# Interface substitutions in an antibody Fv against a MerR-type HTH protein

Target, an HTH merR-type domain-containing protein: MTIAEVSRKYNLSADTLRYYERIGLIPTVHRSKSGIRDYTVEDCAWVEFAKCMRGAGIQVEALIEYVSLFQQGEDTTEARKQILIEQRELLLERMEEMRQTLERLNSKIDRYEQTVAVAEQKLRRE

Starting antibody Fv: VH: QVQLVESGGGVVQPGRSLRLSCAASGFTFSKYAMHWVRQAPGKGLEWVAVIFDDGEDKYSVDSVKGRFTISRDNSKNTLFLQMNSLRAEDTAVYYCAKNPLENGHPDAMDVWGQGTTVTVSS VL: QSVLTQPPSVSAAPGQKVTISCSGSSSFGGLTGVSWYQQLPGTAPKLLIYDYTKRASGIPDRFSGSKSGTSTTLGITGLQTGDEADYYCGTLDPIRLAYVFGGGTKLTVL

The two are predicted to dock like this:
């Protein structure tokens, strides 16, 4: 697939796709004989993986390390697992913070509805 | 010796253009990513742009997008910065700088030129 | 605006140790490949440290780098009057597809 096709399929700009390769967030992408990027099925799987992990808030440096370890071979399986475990713990912390924020927002919405309802009744009777 | 020498700076009016050059020697220029960095009088460093070894992948700071173009001629060991629609805030010393590693990420600049001064005033 | 935060100034006496901090955004896990630069008055910047802890060629071992979480630190031991300079950290910004420098730290040797 061309970079334009991958860009449309995954909704990532061509600049972002090239940058991801250059910083090691995805492995080096296959090139055609003319030197143009030609994404294989495996290259596209890495694009999808990187997009998914970035969208979940996984640390960029952690993803770069994960990709590097994967390219070294299967004897890095435990090290790669530890990266994912650490990122899971960070994600769980962020989810709890978001849950607490949601509770506070729900409380404000409930008070607002009560306040608006009372104010609207007064205006209608007056 | 690894050396970078900038040229093409000068005094210009707002809205005008300048083209900066950086002559490289002492290393295989075509294998390294190259940067432009600027420093306004009395201010800190501001990264401007990077171009990768093949000349295709280019990135720049938002404040210069659409106005500045980084380019390279690997046959002449020369890096360029075409600066269009210049503004007073572009007044700075402009440095070229080299990445330390052929396949390294663009996260460091190990050799710097002496800089060339661009002044934008009416 | 800088994504990297450095103290605007630090000072110490000759022979002492000083540290300079560099803190980044945590929205995608902090800094990526931090480098440190020294700029003596009237000169071009000089690379001290790259990839958090690796000293550039010719840099004495009294300059060191370290990383802890989203923060990176430049350490200078055996402080000399010739170390009086501006110090910058730099890193990749994968959101903006750019490189960024910190605002700089002026080191004064008293």
């Amino acid at each position: 697939m061309t970079i334009a096709e991958v860009s449309r399929k995954y909704n990532l700009s061509a600049d972002t796709l090239r940058y991801y390769e250059r910083i090691g967030l995805i492995p080096t992408v296959h090139r055609s004989k003319s030197g143009i990027r030609d994404y294989t099925v495996e290259d596209c799987a890495w694009v999808e993986f990187a997009k998914c992990m970035r969208g979940a808030g996984i640390q960029v440096e952690a993803l770069i390390e994960y990709v590097s370890l994967f390219q070294q071979g299967e004897d890095t399986t435990e090290a790669r697992k530890q990266i994912l475990i650490e990122q899971r713990e960070l994600l769980l912390e962020r989810m709890e913070e978001m849950r607490q924020t949601l509770e506070r927002l729900n409380s404000k919405i409930d008070r607002y509805e009560q306040t608006v309802a009372v104010a609207e009744q007064k205006l209608r009777r007056e | 010796q690894v050396q970078l020498v900038e040229s093409g700076g000068g005094v210009v009016q707002p809205g005008r253009s300048l083209r900066l050059s950086c002559a490289a020697s002492g290393f295989t220029f075509s294998k390294y990513a190259m940067h432009w960095v600027r420093q306004a009088p009395g201010k800190g460093l501001e990264w401007v742009a990077v171009i990768f070894d093949d000349g295709e992948d280019k990135y720049s700071v938002d404040s210069v997008k659409g106005r500045f173009t980084i380019s390279r001629d690997n046959s002449k060991n020369t890096l360029f910065l075409q600066m269009n629609s210049l503004r007073a805030e572009d007044t700075a010393v402009y440095y070229c700088a080299k990445n330390p590693l052929e396949n390294g990420h663009p996260d460091a600049m190990d050799v710097w030129g002496q800089g060339t001064t661009v002044t934008v005033s009416s | 605006q800088s994504v990297l935060t450095q103290p605007p100034s630090v000072s110490a006496a000759p022979g002492q140790k000083v540290t300079i901090s560099c803190s980044g955004s945590s929205s995608f896990g902090g800094l990526t490949g931090v480098s440190w630069y020294q700029q003596l008055p009237g000169t071009a910047p000089k690379l001290l440290i790259y990839d958090y802890t690796k000293r550039a060629s010719g840099i004495p071992d009294r300059f060191s780098g370290s990383k802890s979480g989203t923060s990176t630190t430049l350490g200078i031991t055996g402080l000399q009057t010739g170390d009086e300079a501006d110090y910058y950290c730099g890193t990749l910004d994968p959101i903006r597809l750019a490189y960024v420098f910190g605002g700089g730290t002026k080191l004064t040797v008293l």

The site comprises a helical stretch of the target from Asp15 to Ile23, the loop residue Arg37, and a helix and loop region from Arg54 to Ile64. Binder residues carry the prefix VH or VL, and unprefixed residues belong to the target. Numbering is sequential along each chain and follows no antibody scheme. All structures, gains, losses and neutral effects described here are computed, not measured.

## Round 1: VL T32N

VL Thr32, in CDR-L1, rests against Glu61 in the starting design. For T32N, the model predicts greatly impaired binding. No reliable pose emerges, so contacts cannot explain the loss, and the starting design remains the current lead.

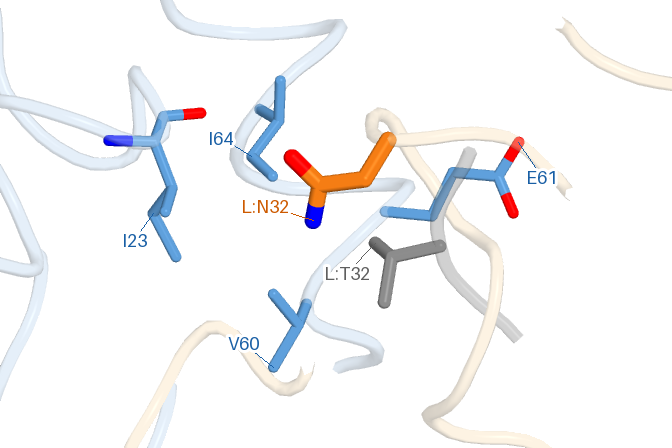
VL T32N is laid onto the earlier pose, with the old side chain gray, the new one orange, and target Ile23, Val60, Glu61 and Ile64 blue. In every panel, a dashed line is a polar contact in that particular model; the description keeps to bonds found in a majority of the models.

## Round 2: VL F28D

The F28D variant is built from the current lead, where VL Phe28 of CDR-L1 lies against Arg54. It is predicted to be by far the weaker binder and cannot be placed with confidence. Although aspartate could in principle pair with arginine, the aromatic ring may be needed for packing or loop shape.

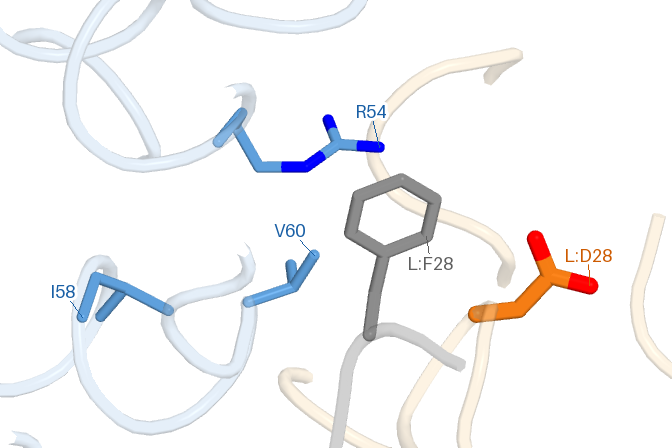
VL F28D is overlaid on the earlier pose beside target Arg54, Ile58 and Val60.

## Round 3: VH Y59R and VL T32S

VH Tyr59, in CDR-H2, packs against Asp15 and Tyr19 and hydrogen-bonds to their backbone, while VL Thr32 touches Glu61. The Y59R and T32S variant shows much poorer predicted binding, with no dependable pose. Losing the tyrosine's ring and hydroxyl is a plausible cause, but the two effects cannot be separated.

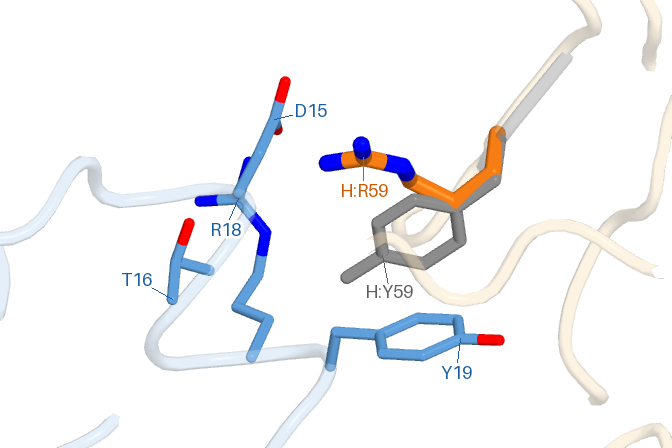
VH Y59R is overlaid on the earlier pose near target Asp15, Thr16, Arg18 and Tyr19.

## Round 4: VL T32V

T32V exchanges the hydroxyl of VL Thr32, the neighbor of Glu61, for a methyl group. After this substitution, the binder is expected to gain affinity over the current lead. Valine keeps the Glu61 contact and adds Val60 and Ile64, suggesting that a nonpolar side chain better matches this aliphatic patch. T32V is carried forward.

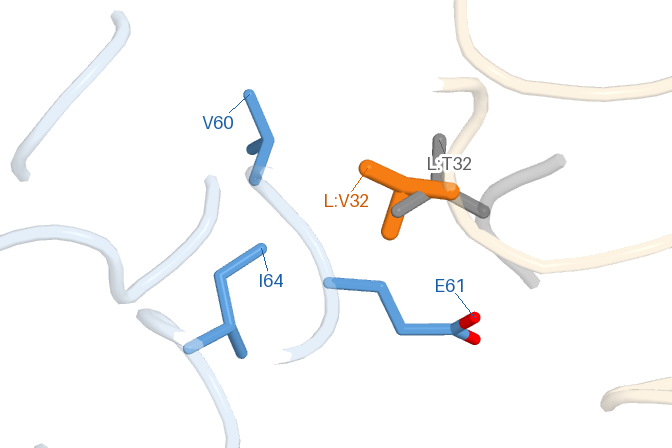
VL T32V is shown with target Val60, Glu61 and Ile64.

## Round 5: VH Y59D and VL L97S

VH Tyr59 and VL Leu97, in CDR-L3, both contact Asp15 and Tyr19. With Y59D and L97S, the binder is predicted to grip the target far less well, and its placement is uncertain. Both substitutions remove packing surface, and Y59D would put a negative charge near Asp15, so either could be responsible.

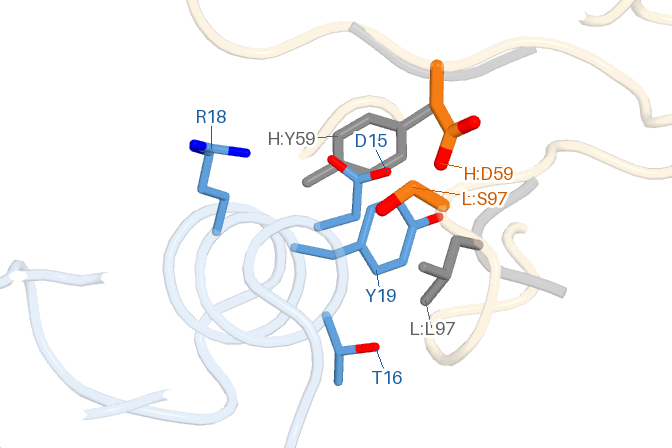
VH Y59D and VL L97S are laid onto the earlier pose by target Asp15, Thr16, Arg18 and Tyr19.

## Round 6: VL G29R

VL Gly29, in CDR-L1, only grazes Arg54, Gln59 and Val60. Modelling of G29R indicates severely impaired binding and yields no trustworthy pose. Arginine may crowd the loop, repel Arg54 or disturb a backbone shape that glycine allows.

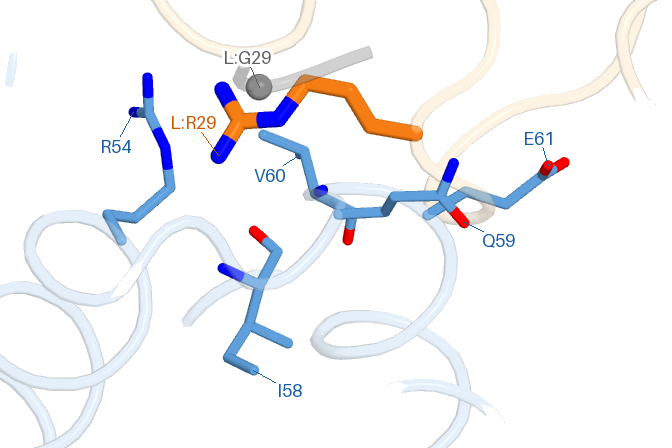
VL G29R is superimposed on the earlier pose near target Arg54, Gln59 and Val60.

## Round 7: VH H105R and VL P94V

VH His105, in CDR-H3, contacts Ile23 and hydrogen-bonds to its backbone, while VL Pro94, in CDR-L3, touches Val60. Built from the current lead, the H105R and P94V variant is predicted to be a much stronger binder.

VH Arg105 still meets Ile23, without the hydrogen bond. VL Val94 spans Tyr19, Ile23 and Val60, and VL Leu97 gains contact with Thr16. The valine's wider hydrophobic contact may contribute, although neither substitution is tested alone. Both are carried forward.

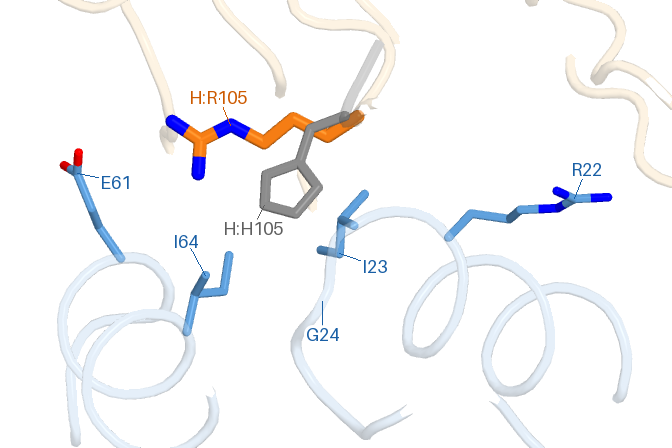
VH H105R is shown with target Arg22, Ile23, Gly24, Glu61 and Ile64.

## Round 8: VL L97Y

VL Leu97 now sits against Asp15, Thr16 and Tyr19. The L97Y variant shows far poorer computed binding. Without a reliable pose the cause is uncertain, but tyrosine's hydroxyl-tipped ring may be too long or too polar here.

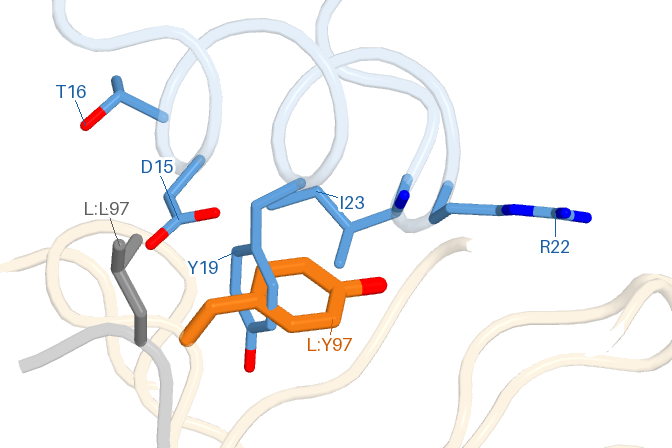
VL L97Y is laid onto the earlier pose near target Asp15, Thr16 and Tyr19.

## Round 9: VH R105F

VH Arg105 lies against Ile23. After R105F, the binder is expected to suffer a large loss in affinity, and no convincing complex forms in the model. Histidine and arginine are both accommodated, so this position may need polar character despite its hydrophobic partner.

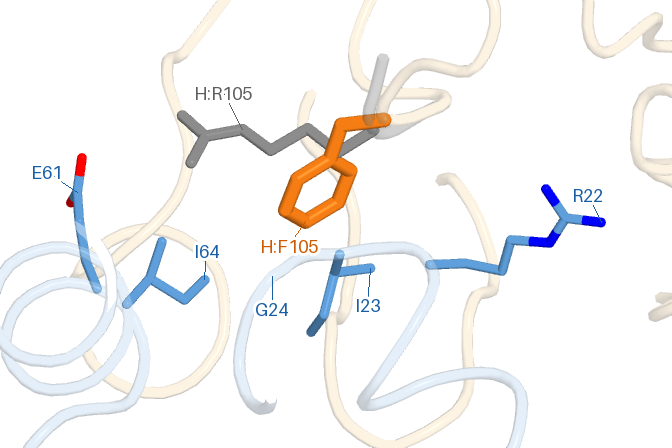
VH R105F is overlaid on the earlier pose with target Arg22, Ile23, Glu61 and Ile64.

## Round 10: VH D54Q and VL Y52N

VH Asp54, in CDR-H2, forms a salt bridge with Arg22, and VL Tyr52, in CDR-L2, both packs against and hydrogen-bonds to Glu61. With D54Q and Y52N, the modelled grip is much worse and the pose is unresolved. The lost charge, the lost ring or both could account for this.

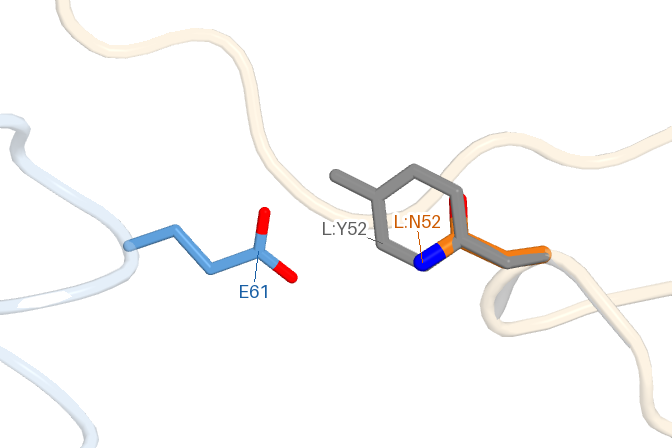
VL Y52N is superimposed on the earlier pose beside target Glu61.

## Round 11: VH F52L and VH G104N

VH Phe52, in CDR-H2, leans on Arg22, whereas VH Gly104, in CDR-H3, has no consistent target contact. The prediction for F52L with G104N is sharply impaired binding, without a dependable pose. Leucine may support the arginine less well than a ring does, or asparagine may distort CDR-H3.

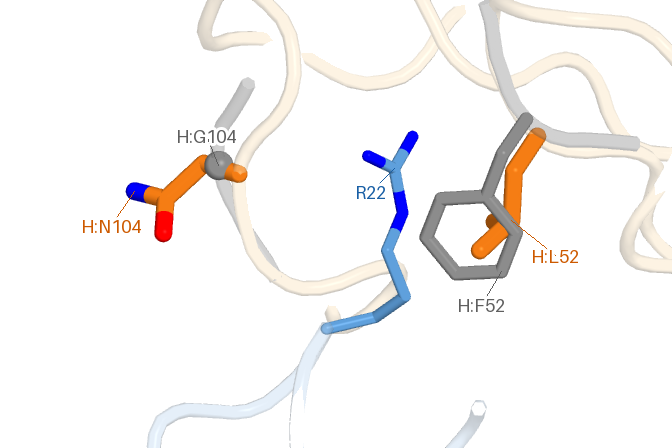
VH F52L and VH G104N are shown with target Arg22.

## Round 12: VL V94F

The V94F variant derives from the current lead, where VL Val94 contacts Tyr19, Ile23 and Val60. It is predicted to bind about as strongly.

Phenylalanine additionally reaches Tyr20 and Leu25, and the backbone of VL Gly33 gains a hydrogen bond to Glu61, but VL Leu97 loses Thr16. These changes may offset one another, so a wider footprint need not help. Valine is retained.

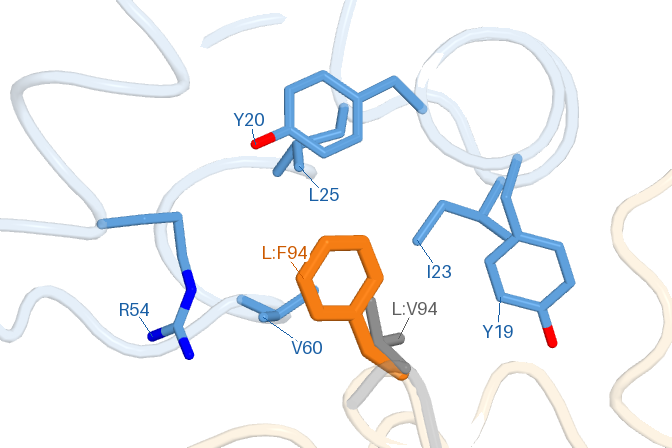
VL V94F is shown among target Tyr19, Tyr20, Ile23, Leu25 and Val60.

## Round 13: VL V32N

VL Val32 packs against Val60, Glu61 and Ile64. The V32N variant shows much poorer predicted binding.

Asparagine only brushes those residues, and the backbone hydrogen bonds from VL Phe28 to Arg54 and from VL Gly29 to Val60 disappear. An unfavorable approach of VL Asp51 to Glu61 is also relieved, evidently without compensating. Together with round 1, this suggests that a polar amide here keeps CDR-L1 from seating.

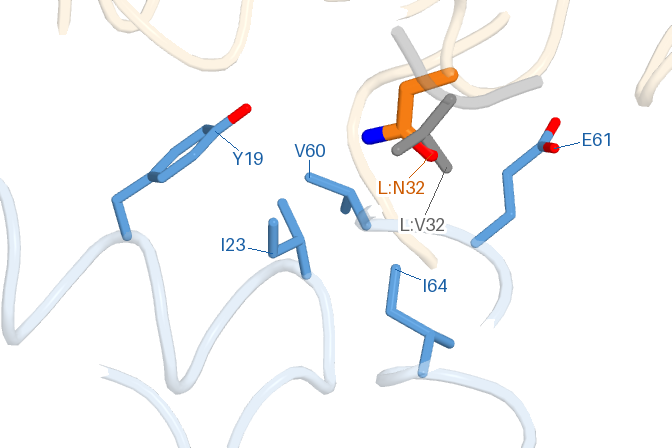
VL V32N is shown with target Val60, Glu61 and Ile64.

## Round 14: VL I95D

VL Ile95, in CDR-L3, makes only glancing contact with Arg54. After I95D, the binder is expected to show higher affinity than the current lead. Aspartate forms a salt bridge with Arg54, which probably outweighs the loss of packing between VL Val32 and Val60. I95D is carried forward.

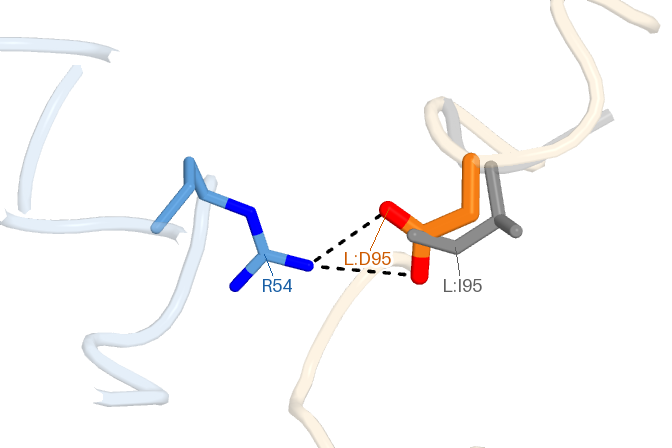
VL I95D is shown beside target Arg54.

## Round 15: VL L97F

VL Leu97 contacts Asp15, Thr16 and Tyr19. With L97F, the binder is predicted to grip the target about equally well. Phenylalanine keeps Thr16 and Tyr19 but not Asp15, while VL Val32 regains Val60. A ring is thus tolerated, hinting that the hydroxyl is the difficulty in round 8, although the lead has since changed. Leucine stays.

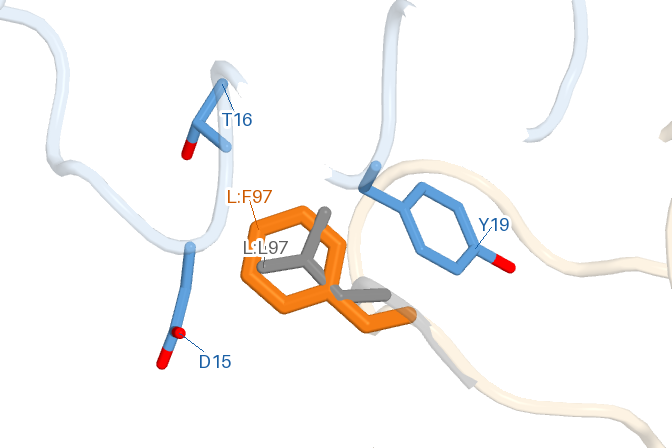
VL L97F is shown with target Asp15, Thr16 and Tyr19.

## Round 16: VH Y59L and VL V32R

VH Tyr59 engages Asp15 and Tyr19, and VL Val32 touches Glu61 and Ile64. For Y59L with V32R, the model predicts impaired binding.

Leucine preserves the packing but not the hydrogen bonds. Arginine lies against Val60, Glu61 and Ile64, while the framework residue VL Lys67 loses its salt bridge to Glu61. These losses may outweigh a new hydrogen bond from VH Arg105 to the Ile23 backbone, but neither substitution can be singled out. The current lead is unchanged.

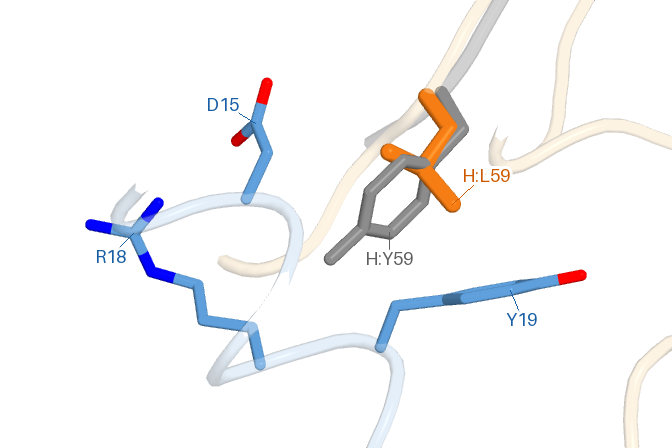
VH Y59L is shown with target Asp15, Arg18 and Tyr19.

## Final design and target preferences

The best design carries VH H105R with VL T32V, P94V and I95D. It is predicted to bind far better than the start, through a confidently modelled interface.

Final sequence: VH: QVQLVESGGGVVQPGRSLRLSCAASGFTFSKYAMHWVRQAPGKGLEWVAVIFDDGEDKYSVDSVKGRFTISRDNSKNTLFLQMNSLRAEDTAVYYCAKNPLENGRPDAMDVWGQGTTVTVSS VL: QSVLTQPPSVSAAPGQKVTISCSGSSSFGGLVGVSWYQQLPGTAPKLLIYDYTKRASGIPDRFSGSKSGTSTTLGITGLQTGDEADYYCGTLDVDRLAYVFGGGTKLTVL

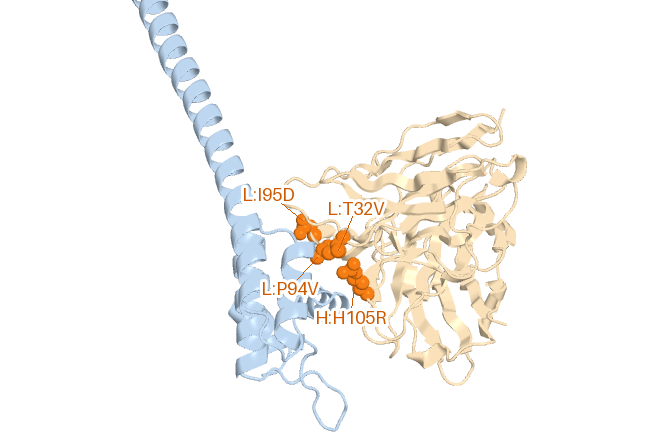
The final complex is shown with the target pale blue, the binder pale orange and side chains that differ from the start as orange spheres.

The predictions favor acidic side chains opposite the target's arginines. VH Asp53, VH Asp54 and VH Asp57 all pair with Arg22, the last also reaching Arg18 and Arg37, and VL Asp95 pairs with Arg54. The acidic Glu61 is met by VL Tyr52 and VL Lys67.

Across Tyr19, Ile23, Val60 and Ile64, they favor nonpolar packing: valine at VL 32, valine or phenylalanine at VL 94, and leucine or phenylalanine at VL 97. They also support keeping VL Phe28, VL Gly29 and VH Arg105. The evidence for keeping VH Phe52, VH Asp54, VH Tyr59 and VL Tyr52 rests on their contacts and on paired substitutions only.

The clearest predicted choices to avoid are asparagine at VL 32, aspartate at VL 28, arginine at VL 29, tyrosine at VL 97 and phenylalanine at VH 105.